Our target was the large ribosomal subunit protein uL13 from Methanococcus maripaludis, and our binder was a 74-residue miniprotein. Every structure and binding effect here came from computation, and none was measured.

Target sequence: MVVVNAENAVVGRLASYVAKLALSGEEITVVNAEKAIMTGNKEYIFQKYVQLRTRKSISNPKKMGPKYPRRPDDIVRRVIRGMLPYKKPRGVEAFKKIKIEVGVPEGVSIDINLGSAPNTIKYVTVGELSQFLGAKF

Starting design: EEVLTLEEAYEVHSQYAQLYILALTAGVIDDEDEDDEFHFDWENFEPGGSFTIRMPNLFDDDDEPEIRRFRIRQ

This is the structural model for those sequences.
């Protein structure tokens, strides 16, 4: 089992890394999922969300049909699934090997830190988006 | 075909991943629906390589997915 720290990791790069590792056969636990980042201006990111929220669904006109993720661990899990060939047995098995946690569970030691300290860039954490969506975690 | 530095390629990849997150959380796409499939092709994501992004059209109902191919400068 490999424990990957998401703190300060750009979500897309985190998801690609975890997906590749899971496809190689490793069991992965991602910790600090709420501290993964999305780069860019916070106001612009949330404005983009509002634009999407007010638009009719492209493939499902009833927004109440599909469940949309709000918790940080659910958000990160769904992004990782998007990096896997999850319609094929290989991807399904890899996805089963991935666990996503908010914070760091007791007794868990971090093996890999993917994040680098952002020094000059603007960003929004997955936790901030999750709180904006109304989730409590 | 757009040619990017490795740093620019990471930025583009990150922006599409962010848009995917926003679309999922807004309920605009259903990632279990084949028509809403989102693909990052990252296998050759290295200097001299290339990558492809397939994204459902989020703002136009013409049903054609956006497919972008990029090359990464050595």
């Amino acid at each position: 089992m490999v424990v990957v720290n998401a703190e300060n990791a750009v979500v897309g790069r985190l998801a690609s890394y975890v997906a590749k590792l899971a496809l190689s056969g490793e069991e992965i636990t991602v910790v600090n999922a709420e501290k993964a980042i999305m780069t860019g201006n916070k106001e612009y990111i949330f404005q983009k969300y509002v634009q999407l929220r007010t638009r009719k669904s492209i493939s499902n006109p009833k927004k109440m049909g599909p469940k949309y993720p709000r918790r940080p661990d659910d958000i990160v899990r769904r992004v990782i699934r998007g990096m896997l060939p999850y319609k094929k047995p290989r991807g399904v098995e890899a996805f089963k090997k991935i666990k996503i946690e908010v914070g760091v569970p007791e007794g868990v030691s971090i093996d890999i830190n993917l994040g680098s300290a952002p020094n000059t860039i603007k960003y929004v954490t997955v936790g901030e988006l999750s709180q904006f969506l109304g989730a409590k975690f | 075909e757009e040619v990017l530095t490795l740093e620019e390629a990471y930025e583009v990849h990150s922006q599409y991943a962010q848009l995917y997150i926003l679309a999922l959380t807004a309920g605009v796409i259903d990632d279990e629906d084949e028509d809403d499939e989102f693909h990052f092709d990252w296998e050759n994501f290295e200097p001299g390589g290339s990558f492809t992004i397939r994204m459902p059209n989020l703002f136009d109902d013409d049903d054609e997915p956006e497919i972008r191919r990029f090359r990464i400068r050595q």

The binder laid its first helix across the target. Its I21 sat against the target's V11, M38, I75 and V79, its L22 against I45, K48 and L129, and its A26 against Y49, L52 and R53. From the binder's loops, D31 formed salt bridges with the target's R78 and R81, while L58 and F59 rested on L52.

Each trial mutated the template, meaning the best design so far. Mutated residues are always the binder's, and the partners they touch are the target's.

## Trial 1: L19R+L22A+L24F

We began in the first helix, where L19 touched K48, L22 touched I45, K48 and L129, and L24 touched P69 and R78. Versus the template, the variant was predicted to be the weaker binder.

F24 added I75 and V79, but R19 found no steady partner and A22 only grazed the surface. Giving up two leucines' packing may have outweighed the ring's gains.

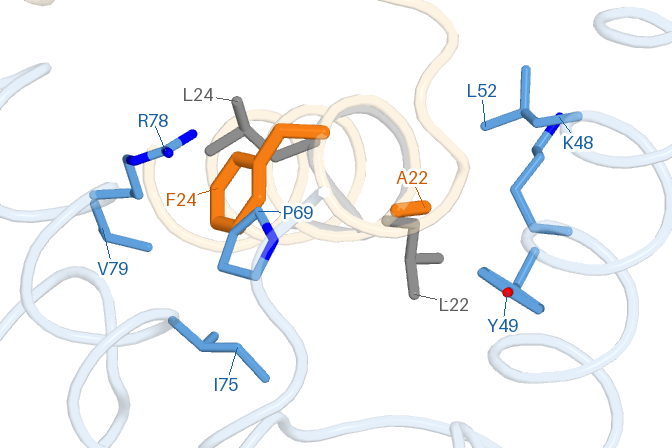
L24F and L22A near the target's K48, Y49, L52, P69, I75, R78 and V79, with old side chains gray, new ones orange and target residues blue. Here and below, any dashes link polar atoms that lie close in one sampled model; the text goes by what most predictions agree on, which may be fewer bonds.

## Trial 2: H13F+E34D+G49D

Helix residue H13 lay against G12, loop residue E34 brushed K87, and strand residue G49 had no steady partner. Applied to the template, these mutations were binding-neutral in the prediction.

F13 reached S16 and M83 as well as G12, while the other two positions gained nothing. Contacts lost elsewhere may have offset the wider reach.

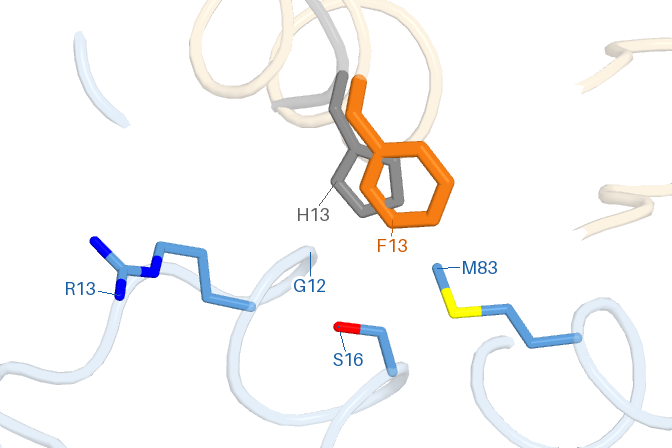
H13F beside the target's G12, R13, S16 and M83.

## Trial 3: Q18F+Y20W+L58F

In the helix, Q18 touched M38 and hydrogen-bonded to T39, and Y20 touched V79. Loop residue L58 met L52 and R55. The computed verdict on this variant was inconsequential.

F58 kept the leucine's partners. F18 spread over a patch including V11, M38, V126 and L129, but the pose shifted, W20 came away, and the binder's I21 lost much of its packing. One set of hydrophobic contacts seemed to replace another.

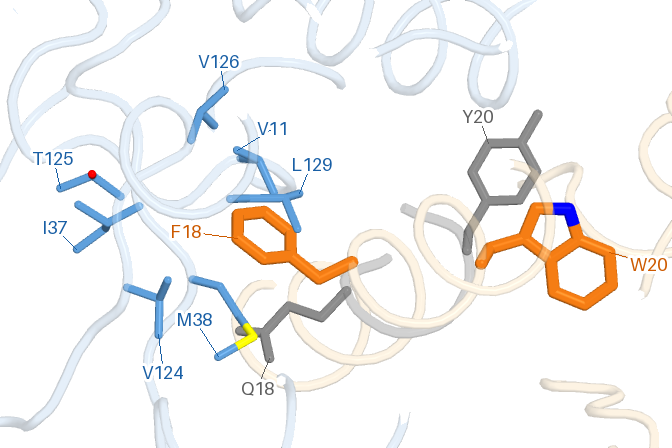
Q18F and Y20W with the target's V11, I37, M38, V124, T125, V126 and L129.

## Trial 4: H13Y

This mutation changed only the histidine lying against G12. The variant's predicted affinity stayed level with the template's.

Y13 traded G12 for S16 and M83. A larger ring apparently fitted here without adding much.

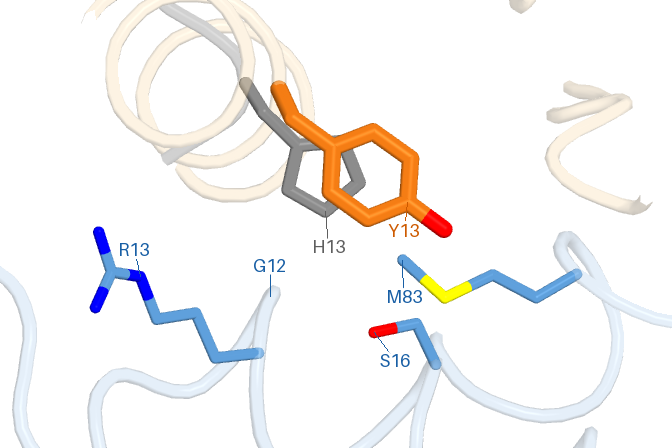
H13Y beside the target's G12, R13, S16 and M83.

## Trial 5: A26M+E32Q+D36E

Helix residue A26 nestled against Y49, L52 and R53. In the following loop, E32 skimmed R81 and D36 had no steady partner. With these mutations, the modelled affinity fell.

M26 kept the alanine's partners, Q32 still skimmed R81, and E36 paired with K63. However, the binder's L22 lost K48 and L129. The longer methionine may have disturbed the helix's seating, though it was not tested alone.

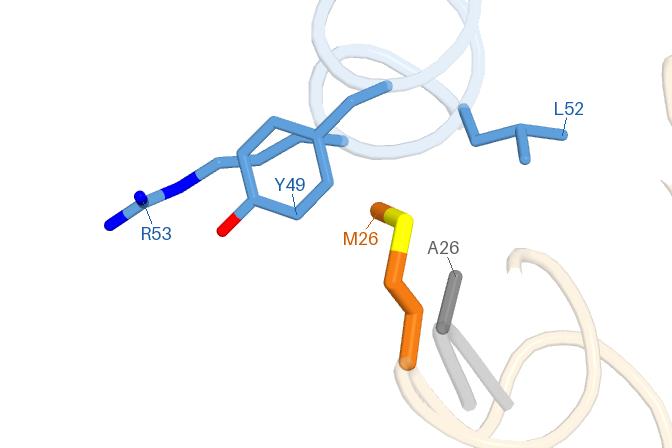
A26M against the target's Y49, L52 and R53.

## Trial 6: Y10Q+Q18F+N57M

In the helix, Y10 leaned on R13, and Q18 met M38 and T39. Loop residue N57 held nothing steadily. Compared with the template, this was probably the weaker binder, by prediction.

Q10 kept R13, and M57 grazed R55. F18 gave up the T39 hydrogen bonds and packed against M38, I45 and L129. As in trial 3, the binder's I21 lost V11 and M38, suggesting that the ring competed with its neighbour for space.

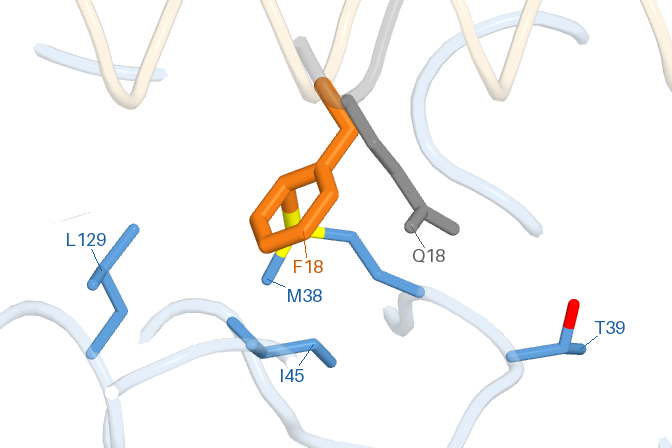
Q18F among the target's M38, T39, I45 and L129.

## Trial 7: S14D

Helix residue S14 made only glancing contact with V10 and R13. Applied to the template, S14D was predicted to favor binding.

D14 settled against V10 and formed a salt bridge with R13, and the binder's H13 gained a hydrogen bond to the G12 backbone. Placing a negative charge beside the arginine probably secured this end of the helix. The variant became the template.

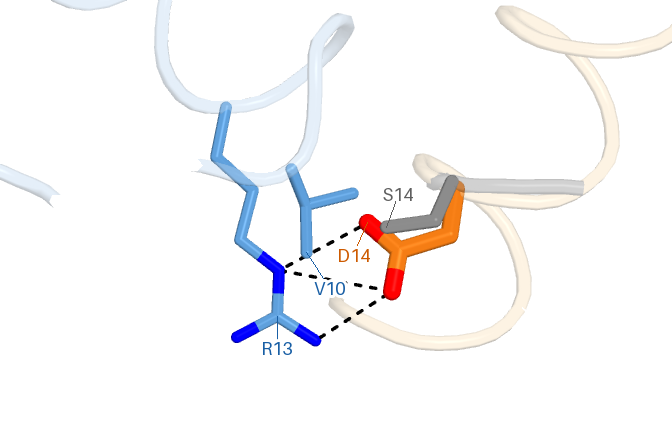
S14D beside the target's V10 and R13.

## Trial 8: W42P

Loop residue W42 covered S16, A19, K20, L23 and M83, and hydrogen-bonded to the M83 backbone. The modelled effect of the mutation was inconsequential.

P42 kept only S16 and K20, while the binder's E34 gained a salt bridge with K87. The tryptophan's broad footprint apparently mattered less than its size suggested.

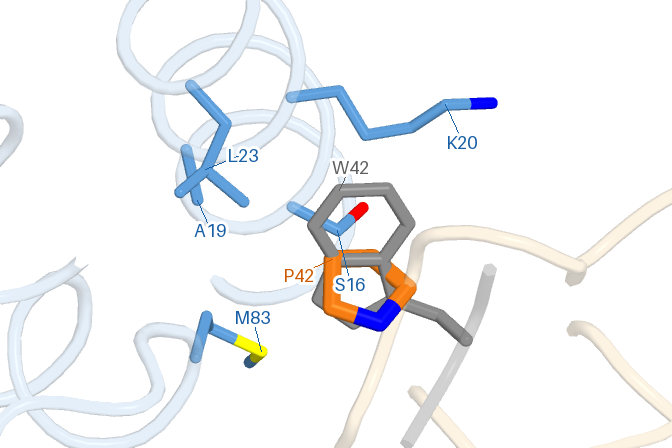
W42P near the target's S16, A19, K20, L23 and M83.

## Trial 9: F38L

Loop residue F38 rested on G82. The variant's computed affinity held about level with the template's.

L38 scarcely reached G82, so that contact probably contributed little.

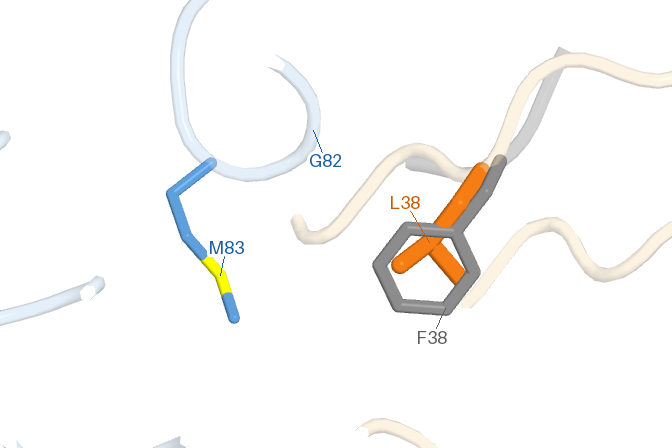
F38L near the target's G82 and M83.

## Trial 10: I21F

In the helix, I21 occupied the hydrophobic patch of V11, M38, I75 and V79. With I21F, the predicted affinity dropped.

F21 lost V11 and reached V126 and L129, while the binder's Q18 lost its hydrogen bond to the T39 backbone. The ring was probably too bulky for a site that suited a branched aliphatic side chain.

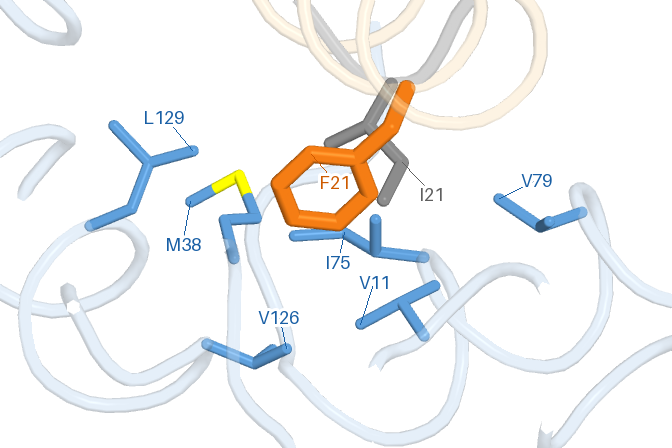
I21F among the target's V11, M38, I75, V79, V126 and L129.

## Trial 11: H13L+L24V+A26E

All three sat in the helix. H13 now touched G12, R13 and M83, with hydrogen bonds to G12 and S16. L24 touched P69 and R78, and A26 touched Y49, L52 and R53. Against the template, the variant was modelled as the weaker binder.

L13 kept the packing without the hydrogen bonds, and V24 kept only P69. E26 bonded to Y49 and R53 but lost L52, and the binder's L22 lost I45 and K48. The new polar contacts may not have repaid the lost packing.

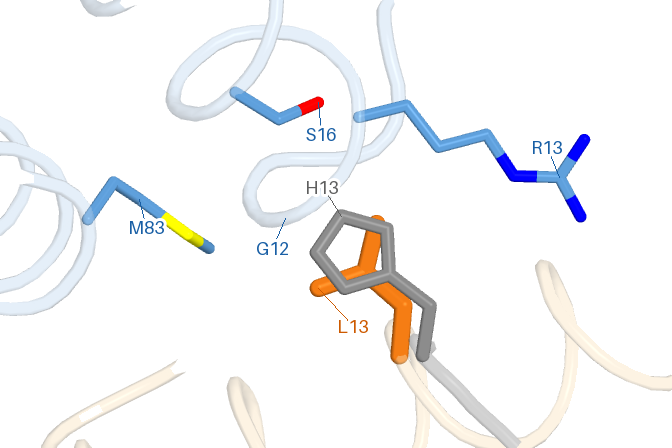
H13L beside the target's G12, R13, S16 and M83.

## Trial 12: E11A+H13L+L24V

Helix residue E11 had no steady partner, while H13 and L24 started from the contacts just described. In the calculation, this combination was binding-neutral.

A11 brushed R13, and L13 and V24 behaved as before. This suggested that H13L+L24V was tolerable, and pointed toward A26E as the cost in trial 11.

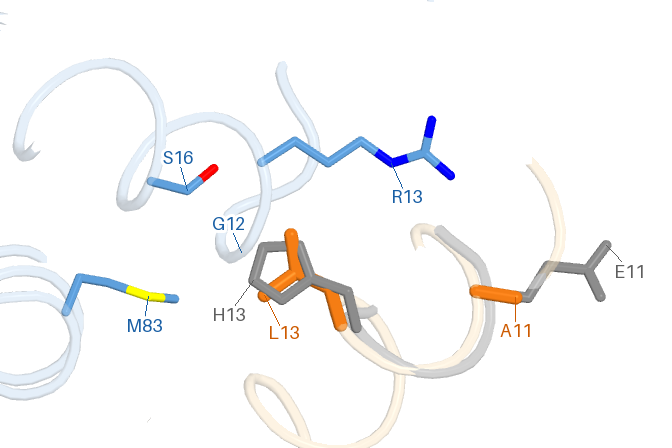
H13L and E11A near the target's G12, R13, S16 and M83.

## Trial 13: H13L+L24V+I29V

Again the mutations replaced H13, beside G12 and R13, and L24, beside P69 and R78. Loop residue I29 had no steady partner. The computed verdict was beneficial.

L13 packed against G12 and R13, V24 held both P69 and R78, and V29 grazed R78. The binder's Y20 also reached R78, and its E34 paired with R81. The smaller side chains may together have let the binder settle around these arginines. All three mutations were carried forward.

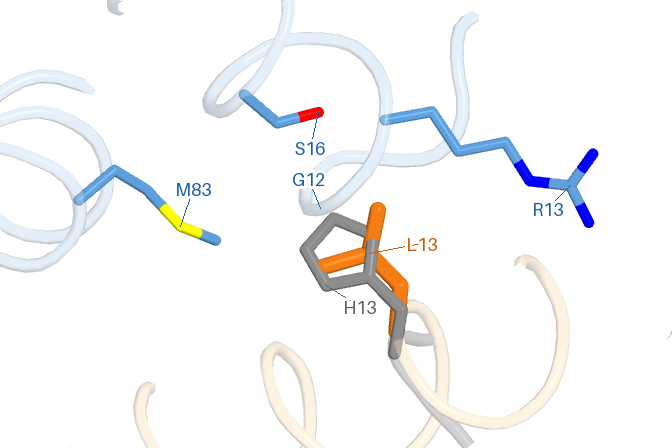
H13L with the target's G12, R13, S16 and M83.

## Trial 14: A26E

In the new template, A26 packed against Y49, L52 and R53, with a backbone hydrogen bond to R53. The variant's predicted affinity sank below the template's.

The pose shifted, and E26 held only Y49, forming no salt bridge with R53. A charged side chain that lost packing without finding a countercharge was probably a poor trade.

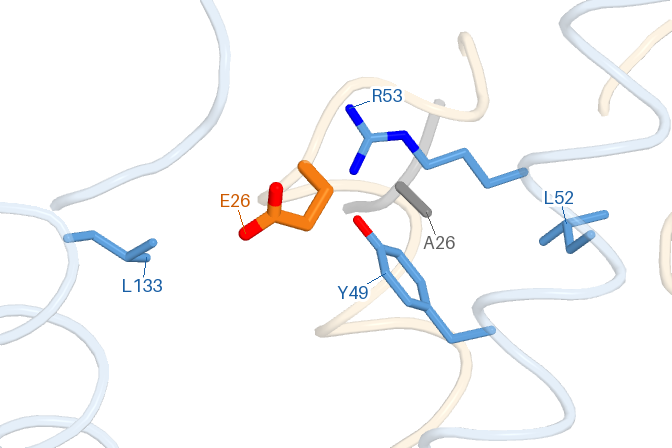
A26E near the target's Y49, L52, R53 and L133.

## Trial 15: D14L+E32D+D60H

Helix residue D14 touched V10 and paired with R13. In the loops, E32 skimmed K87 and D60 skimmed R55. With these mutations, the expected affinity fell sharply.

L14 packed against V10, G12 and R13 but could form no salt bridge, and the binder's L13 lost G12 and R13. D32 had no steady partner, and H60 still skimmed R55. Given trial 7, losing the aspartate at 14 was the likeliest cause, although three residues changed together.

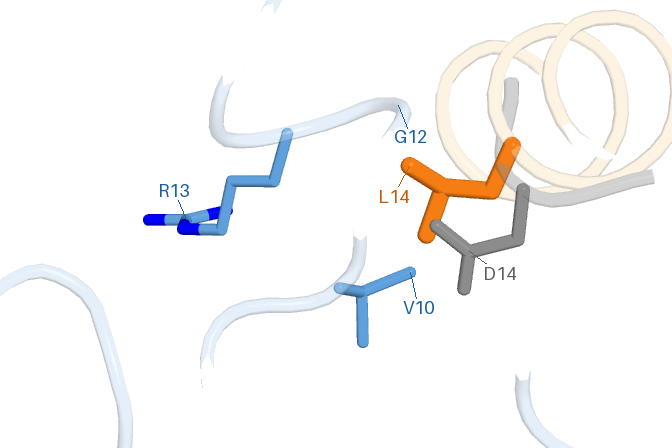
D14L beside the target's V10, G12 and R13.

## Trial 16: A26E+E37I+I67E

A26 sat against Y49, L52 and R53, while loop residues E37 and I67 had no steady partners. Versus the template, the variant was predicted to be the stronger binder.

This time E26 kept all three packing partners and also formed the R53 salt bridge, a combination it had missed in trials 11 and 14. Neither I37 nor E67 held the target, so the contacts did not explain how they helped. The gain belonged to the trio, which became the template.

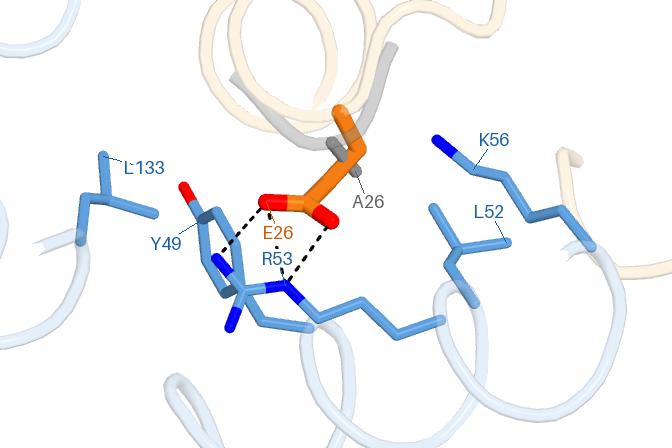
A26E with the target's Y49, L52, R53, K56 and L133.

## What the target wants

The best design overall came from trial 16. It carried H13L+S14D+L24V+A26E+I29V+E37I+I67E and was predicted to bind far better than the start, with a confidently modelled interface.

Final design: EEVLTLEEAYEVLDQYAQLYILAVTEGVVDDEDEDDIFHFDWENFEPGGSFTIRMPNLFDDDDEPEERRFRIRQ

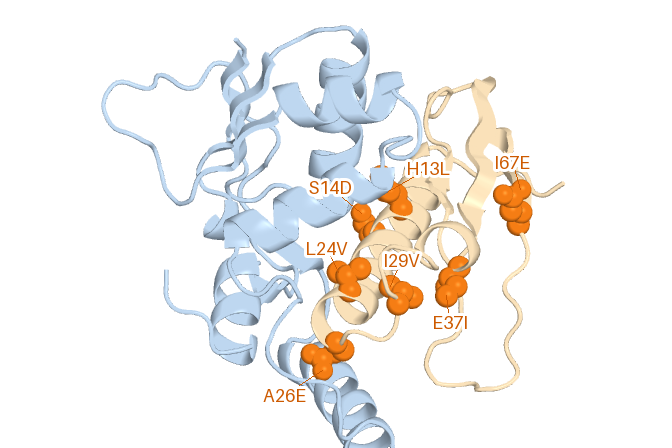
The whole final complex, with the target pale blue, the binder pale orange and side chains that differ from the start as orange spheres.

The predictions favored a helix with a hydrophobic middle and acidic residues around it. The clearest preferences were for aspartate at binder position 14, facing the target's R13, and for isoleucine over phenylalanine at 21, against V11, I75 and V79. The best design also kept the binder's L22 against the target's K48, Y49 and L52, and its Q18 hydrogen-bonded to T39. In its loops, D31 and E34 paired with the target's R78 and R81, D35 with K87, and E43 with R90, though these pairings were not tested individually.

Binder positions 13, 38 and 42 tolerated substitution, and valines at 24 and 29 were favored together with leucine at 13. Glutamate at 26 was favored only in the combination where it both kept its packing and paired with R53. The predictions argued against adding that glutamate alone, removing the charge at 14, or placing bulky rings where they crowded the binder's I21.